Mutating a minibinder against an Mrr-like N-terminal domain

The target is a Lactobacillaceae restriction system protein containing an Mrr-like N-terminal domain; the sequence shown may be just one domain of it.

Target sequence: MSGFAKMTTYKKEEFLEKEILNYLQKIHQPATRTQIAEYLVKNTDSIPNDSLKYVTSKKTGREYVPFMNRLSFAITSLRKAQLIDHPKRGTTVLTKLGQDINPDNEKYIHKLVMKGWAKL

The site is mostly helical, with neighbouring strands and loops, and mixes lysines and arginines with aromatic and other nonpolar side chains. The binder has 94 residues and four helices.

Starting binder: DAELDAFLDDFDLDDEEIKQFLADPAYEEEEVKPSELDLSNPAMGGKVMQFAKNQVKKIFTAVVENGDYAEAKKLLQEIKDVRQKFVALNPELQ

Here is the predicted structure of the unmutated complex.
Amino acid sequence: MSGFAKMTTYKKEEFLEKEILNYLQKIHQPATRTQIAEYLVKNTDSIPNDSLKYVTSKKTGREYVPFMNRLSFAITSLRKAQLIDHPKRGTTVLTKLGQDINPDNEKYIHKLVMKGWAKL
Amino acid sequence: DAELDAFLDDFDLDDEEIKQFLADPAYEEEEVKPSELDLSNPAMGGKVMQFAKNQVKKIFTAVVENGDYAEAKKLLQEIKDVRQKFVALNPELQ
Repeated sequence: MSGFAKMTTYKKEEFLEKEILNYLQKIHQPATRTQIAEYLVKNTDSIPNDSLKYVTSKKTGREYVPFMNRLSFAITSLRKAQLIDHPKRGTTVLTKLGQDINPDNEKYIHKLVMKGWAKL
Repeated sequence: DAELDAFLDDFDLDDEEIKQFLADPAYEEEEVKPSELDLSNPAMGGKVMQFAKNQVKKIFTAVVENGDYAEAKKLLQEIKDVRQKFVALNPELQ
């Protein structure tokens, strides 16, 4: 089982926070959730290649993509941390702070995320 | 209800994306109850985050499926109370 697949839900979201910042800092332009997801699945060895396949809920019979839900929470945490913003529906850009932050400084990123969730 | 609207807007999800979120059982995993949180302990950060995420699914259900904005606002206040107390008791998080 891949490294990402064996993470808890919370750890998956923390891992993605770092990887989203890395990607957005690399491209220097707005990205959709789909663009972020496709890049990360293609370019991150720990993320299974089939992470974008639909899964059927045993409880409700509805289809969903678990990876997209982890990604949506990670993006939300970064917005609460003021590291990204949505200039329009479905589009993510870095803020000034998000452009300047070191994505490897995980402790600092998680501190900002924690503070952001407290501000509600 | 400006505060609830702002909270939901942070997620930047359309109706289809919300439906996918609500279908996902991961946010119905074992819930962290407020009584299980030792907010004076800085190691509780992961459980505080998990509690908040458990509540988000309930908030989306209340609003999107039930039209129950009073319940959604109550659930949001529970997140705020827990998170604000945790940060207040652990100043290094500021």

Every structure and binding outcome here comes from a computer prediction, and none has been measured in the lab. Each mutant is made from the running best, initially the starting binder, and compared with it. Mutations are always in the binder, and target residues are marked as such.

1. Q: Before I put E17→Y, A23→H and E92→K on the order sheet, do they hurt binding?
A: No, they are predicted to be essentially neutral, and are not kept. In helix 2, Y17 trades salt bridges to target R33 and R89 for packing on R33 and M68. H23 adds hydrogen bonds to target S57 and T60, while K92, in the tail, loses a backbone hydrogen bond to target K111. Gains and losses may cancel.

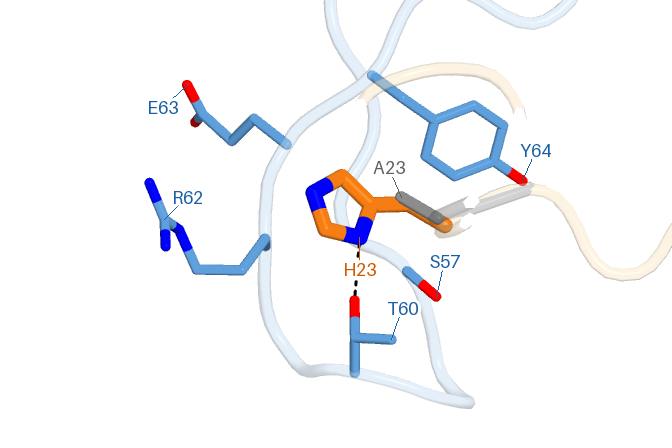
A23→H near target S57, T60, R62 and Y64, with the old side chain gray, the new one orange and target residues blue. Dashes in these pictures mark polar contacts in a single prediction; the text goes by what most predictions agree on, which may be fewer bonds.

2. Q: Can I order K19→E and A52→L without worrying about losing binding?
A: Yes, predicted binding improves, and this becomes the running best. K19 in helix 2 had no steady contact, whereas E19 grazes target R62, a favorable charge pairing. In helix 3, L52 rests on target W117 as alanine did, with more nonpolar surface. Either mutation could be responsible.

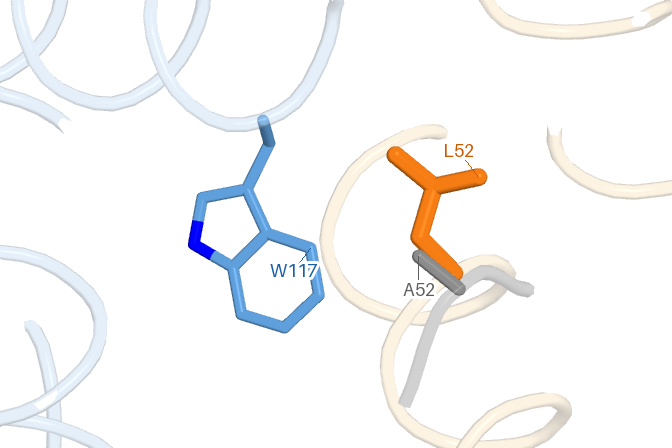
A52→L beside target W117.

3. Q: Is the binder worse after E16→G than the running best?
A: No, it is expected to bind about the same, so E16 stays. This helix 2 glutamate only brushes target Y54, and glycine makes no steady contact, so there seems little to lose.

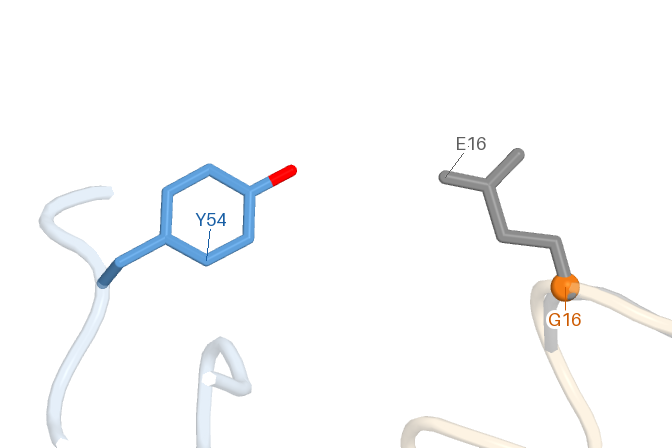
E16→G near target Y54.

4. Q: How would E17→N change the interaction with the target?
A: It likely wouldn't change predicted binding, and is not adopted. Neutral asparagine gives up the salt bridges to target R33 and R89, making only faint contact with R33 and N69. Those bridges appear dispensable, perhaps because water competes well for exposed charges.

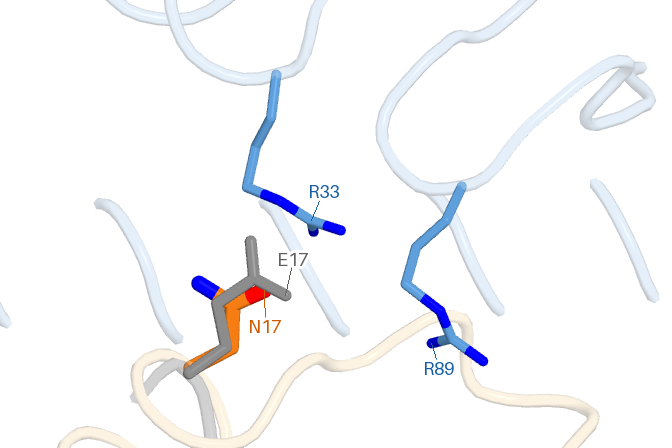
E17→N with target R33 and R89.

5. Q: Does D24→N leave binding better or worse than the running best?
A: Far worse in the prediction, so D24 stays. In the loop after helix 2, asparagine still lies against target Y64 and N69 and hydrogen-bonds to N69, but the salt bridge to target R70 is gone. Binder Y27 also loses its hydrogen bond to R70. Since the shape hardly changes, the negative charge is probably what matters.

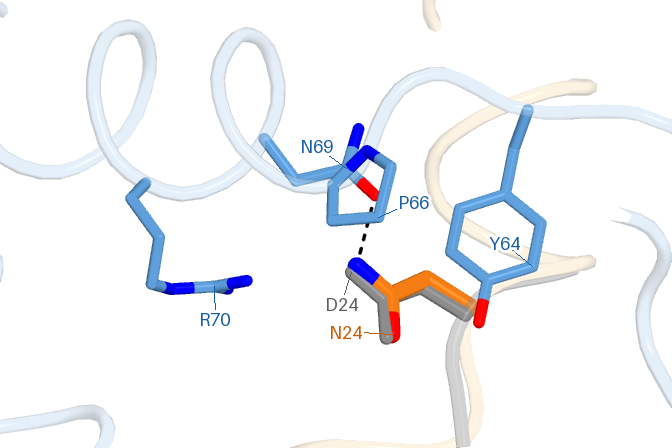
D24→N among target Y64, P66, N69 and R70.

6. Q: Before I order E17→D, V48→I and L93→F, do they hurt binding?
A: No, the computed effect is essentially neutral, and the running best stands. The shorter D17 still pairs with target R33 but no longer with R89. I48 in helix 3 and F93 in the tail lie against target M114 like their predecessors, so the extra bulk seems to add little.

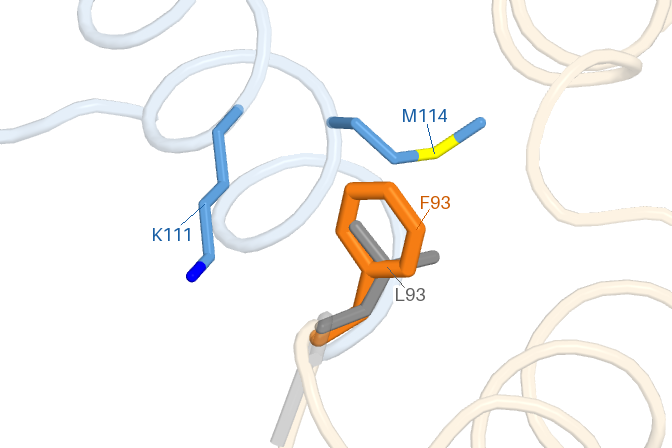
L93→F near target K111 and M114.

7. Q: Can I order A26→L, K53→D and F86→M without losing binding?
A: No, predicted binding drops, and the mutant is set aside. K53 in helix 3 formed a salt bridge with target E13; D53 puts a like charge there and pairs with target R70, while binder D24 loses its own bridge to R70. That makes the charge reversal the likeliest cause, though it is not tested alone. L26 remains marginal, and M86 in helix 4 keeps contact with target M114 and adds A118.

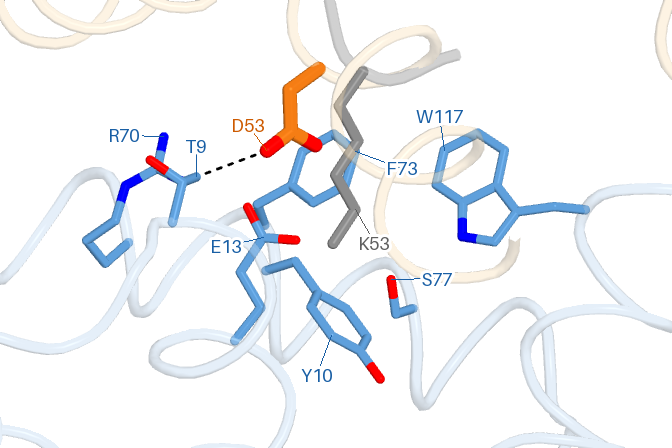
K53→D with target E13, R70, F73 and W117.

8. Q: Is the binder worse after F11→N, Q20→W and K80→L?
A: Yes, it is modelled to bind worse, so none is kept. F11 in helix 1 nestled against target F73, T76 and W117, a largely nonpolar patch that small, polar asparagine scarcely reaches. W20 in helix 2 spreads over target Y54, Y64, V65 and M68 but loses a hydrogen bond to the V65 backbone. L80 in helix 4 draws back from target L120. Losing the F11 ring is a plausible cause, but the effects cannot be separated.

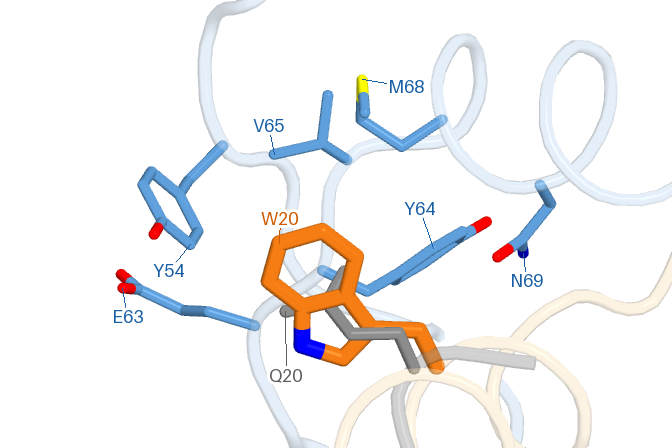
Q20→W among target Y54, Y64, V65, M68 and N69.

9. Q: How would R83→M change the interaction?
A: It is predicted to strengthen it, giving a new running best. The helix 4 arginine hydrogen-bonded to the backbone of target W117, K119 and L120. Methionine gives that up and settles against target M114, W117 and A118. A flexible, uncharged chain probably suits this greasy patch better than a charge that is costly to bury.

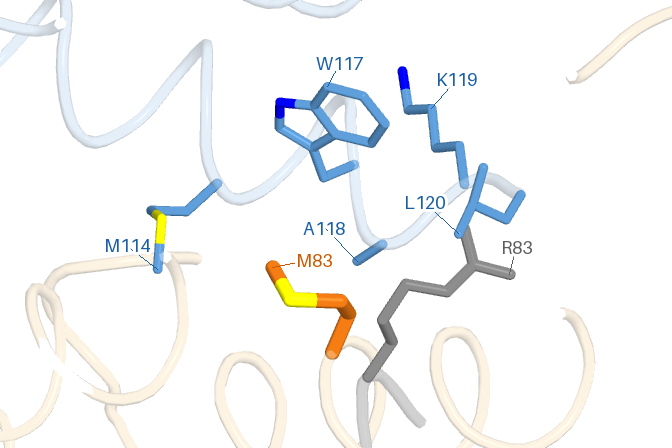
R83→M beside target M114, W117, A118, K119 and L120.

10. Q: Does Q55→N leave binding better or worse?
A: Neither; predicted binding looks about equal, and Q55 stays. Neither amide makes steady contact with the target from this helix 3 position.

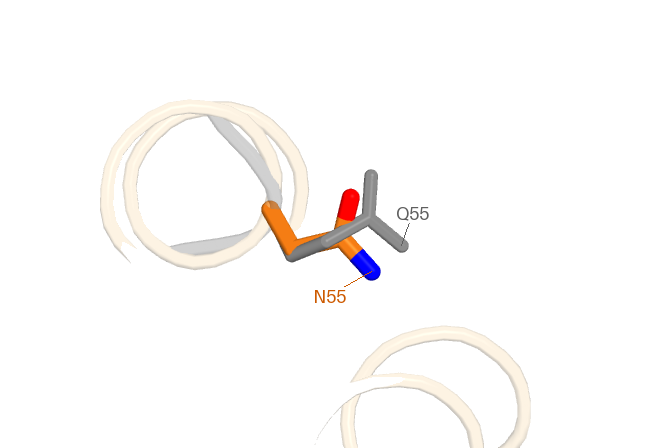
Q55→N, with no target residue close enough to draw.

11. Q: Before L52→A and L75→Y go on the order sheet, do they hurt binding?
A: No, they are computed to be about neutral, and are not carried forward. A52 keeps contact with target W117 but loses F73, which binder F21 and Y27 now lean on. Position 75 in helix 4 has no steady contact either way. Leucine at 52 therefore looks optional.

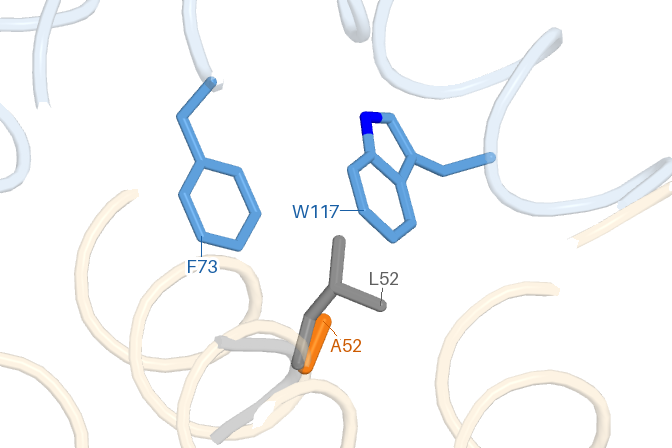
L52→A near target F73 and W117.

12. Q: Can I order F7→Y, F21→Q and E28→R without losing binding?
A: Yes, predicted binding holds steady, leaving the running best unchanged. Y7 in helix 1 keeps target W117 and L120 and adds K80. In helix 2, F21 only skimmed target N69 and F73, whereas Q21 sits against them and hydrogen-bonds to the N69 backbone. R28 forfeits a loop salt bridge to target K59, which may offset any gain.

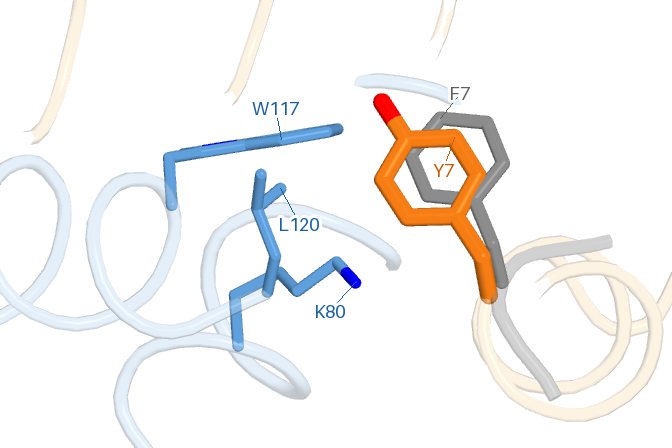
F7→Y with target K80, W117 and L120.

13. Q: Is the binder worse after E17→Y, Y27→M and L52→E?
A: Yes, it is predicted to bind worse, and is dropped. Loop residue Y27 hydrogen-bonded to target E13, R70 and the N69 backbone; methionine merely rests on target F73. E52 brings a charge against target W117 and loses F73. Y17 swaps its bridge to target R33 for a hydrogen bond to T34. Since Y17 was tolerated in mutant 1, the other mutations are likelier causes.

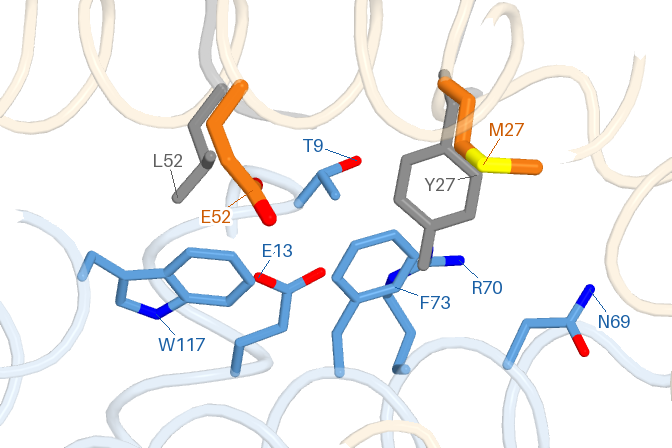
Y27→M and L52→E among target E13, N69, R70, F73 and W117.

14. Q: How would V56→T change the interaction?
A: Predicted binding would hardly change, so V56 remains. Threonine has nearly the shape of valine and lies against target F73 from helix 3 just as valine does, apparently without penalty for its hydroxyl.

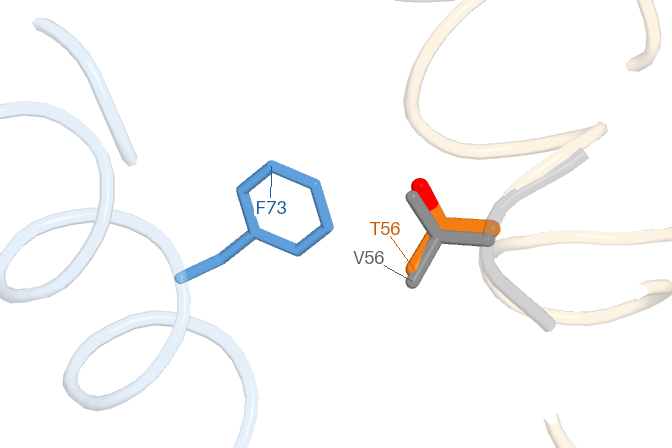
V56→T beside target F73.

15. Q: Do L52→W and L93→W leave binding better or worse?
A: Worse, by the prediction, and neither is kept. W52 still meets target F73 and W117, and W93 adds target H110 to K111 and M114. Elsewhere, binder M49 loses target W117, and binder D12 loses its hold on target R33. The large rings may crowd their neighbours, though the contacts do not show which is responsible.

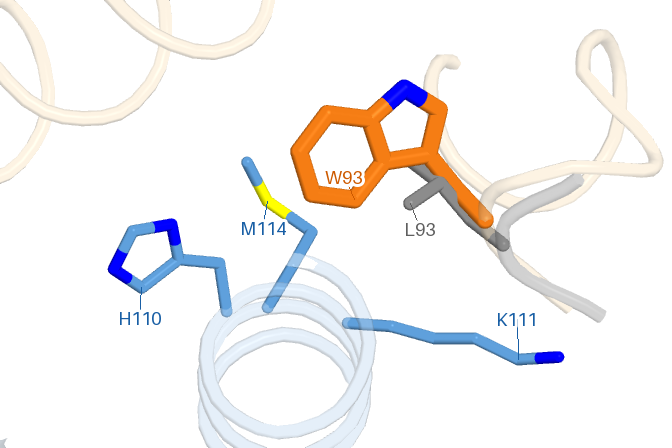
L93→W near target H110, K111 and M114.

16. Q: Before I order L52→H, K53→M and M83→R, do they hurt binding?
A: Yes, predicted binding suffers, and the running best stands. H52 puts a more polar ring against target F73 and W117. M53 contacts target T9, Y10 and F73 but cannot form the salt bridge to E13. R83 regains hydrogen bonds to the target backbone, now at V113 and M114, yet undoes the gain-giving mutation of mutant 9. Each could contribute.

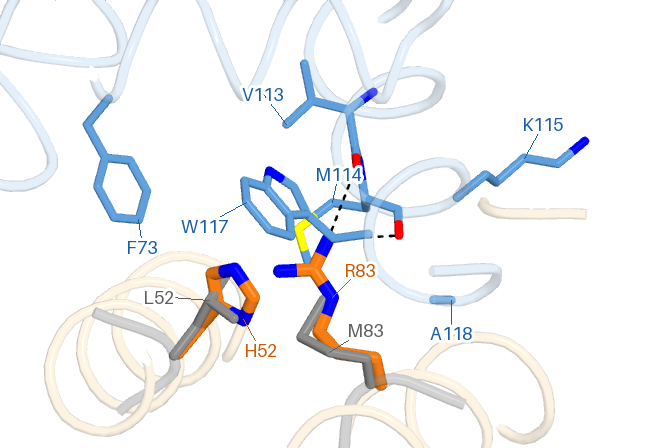
M83→R and L52→H with target F73, V113, M114, W117 and A118.

17. Q: Can I order F21→Q, E36→D and L52→A without losing binding?
A: Yes, binding is expected to improve, and this becomes the running best. Q21 fits against target N69 and F73 more closely than phenylalanine did, A52 keeps W117, and loop position 36 has no steady contact before or after. Nearby, binder Q20, L22 and A23 gain hydrogen bonds to target E63, K59 and S57, respectively. Helix 2 may seat better, but Q21 and A52 each appeared in neutral mutants, so no single mutation earns the credit.

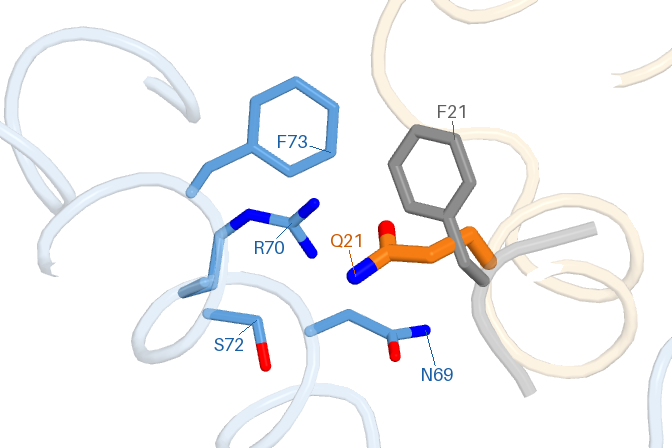
F21→Q with target N69, R70, S72 and F73.

18. Q: Is the binder worse after F7→M and D24→G?
A: Yes, it is predicted to bind far worse, and is discarded. M7 keeps target L120 but loses K80. G24 loses the salt bridge to target R70 and the hydrogen bond to N69, and hardly reaches Y64. Given the result of D24→N alone, removing the aspartate is probably the main cause.

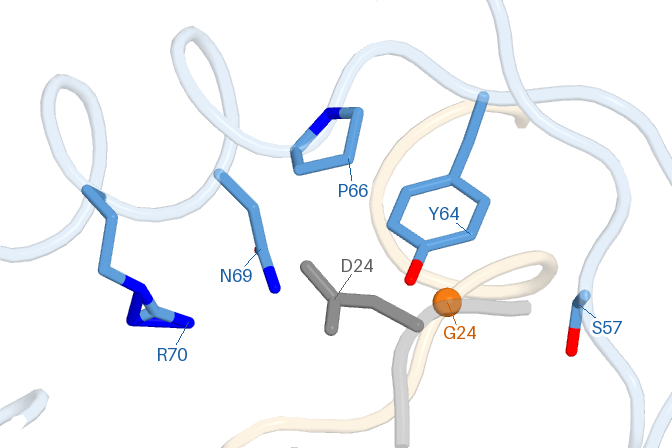
D24→G among target S57, Y64, P66, N69 and R70.

The overall best is mutant 17, predicted to bind far better than the starting binder, with a confidently modelled interface. It carries K19→E, F21→Q, E36→D and R83→M, with position 52 back at alanine.

Final binder: DAELDAFLDDFDLDDEEIEQQLADPAYEEEEVKPSDLDLSNPAMGGKVMQFAKNQVKKIFTAVVENGDYAEAKKLLQEIKDVMQKFVALNPELQ

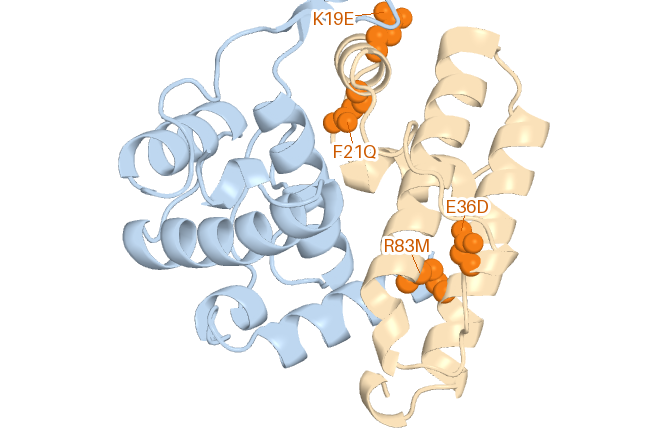
The whole final complex, with the target pale blue, the binder pale orange and side chains that differ from the start as orange spheres.

What does this target want from a binder? Above all, the predictions favor aspartate at binder position 24, paired with target R70 and hydrogen-bonded to N69. They also favor methionine over arginine at 83, against target M114, W117 and A118.

On less direct evidence, from combined mutations, they favor K53 and Y27 as partners for target E13, and the F11 ring on target F73 and T76. The best design also has E19 pairing with target R62 and Q21 against target N69 and F73. Beside target W117, position 52 does well with alanine or leucine, while positions 16, 17, 55 and 56 tolerate the single substitutions tried.

The predictions argue against removing the charge at 24 and, more tentatively, against placing an acid opposite target E13, making 52 charged, polar or very bulky, or shrinking F11 to a polar residue.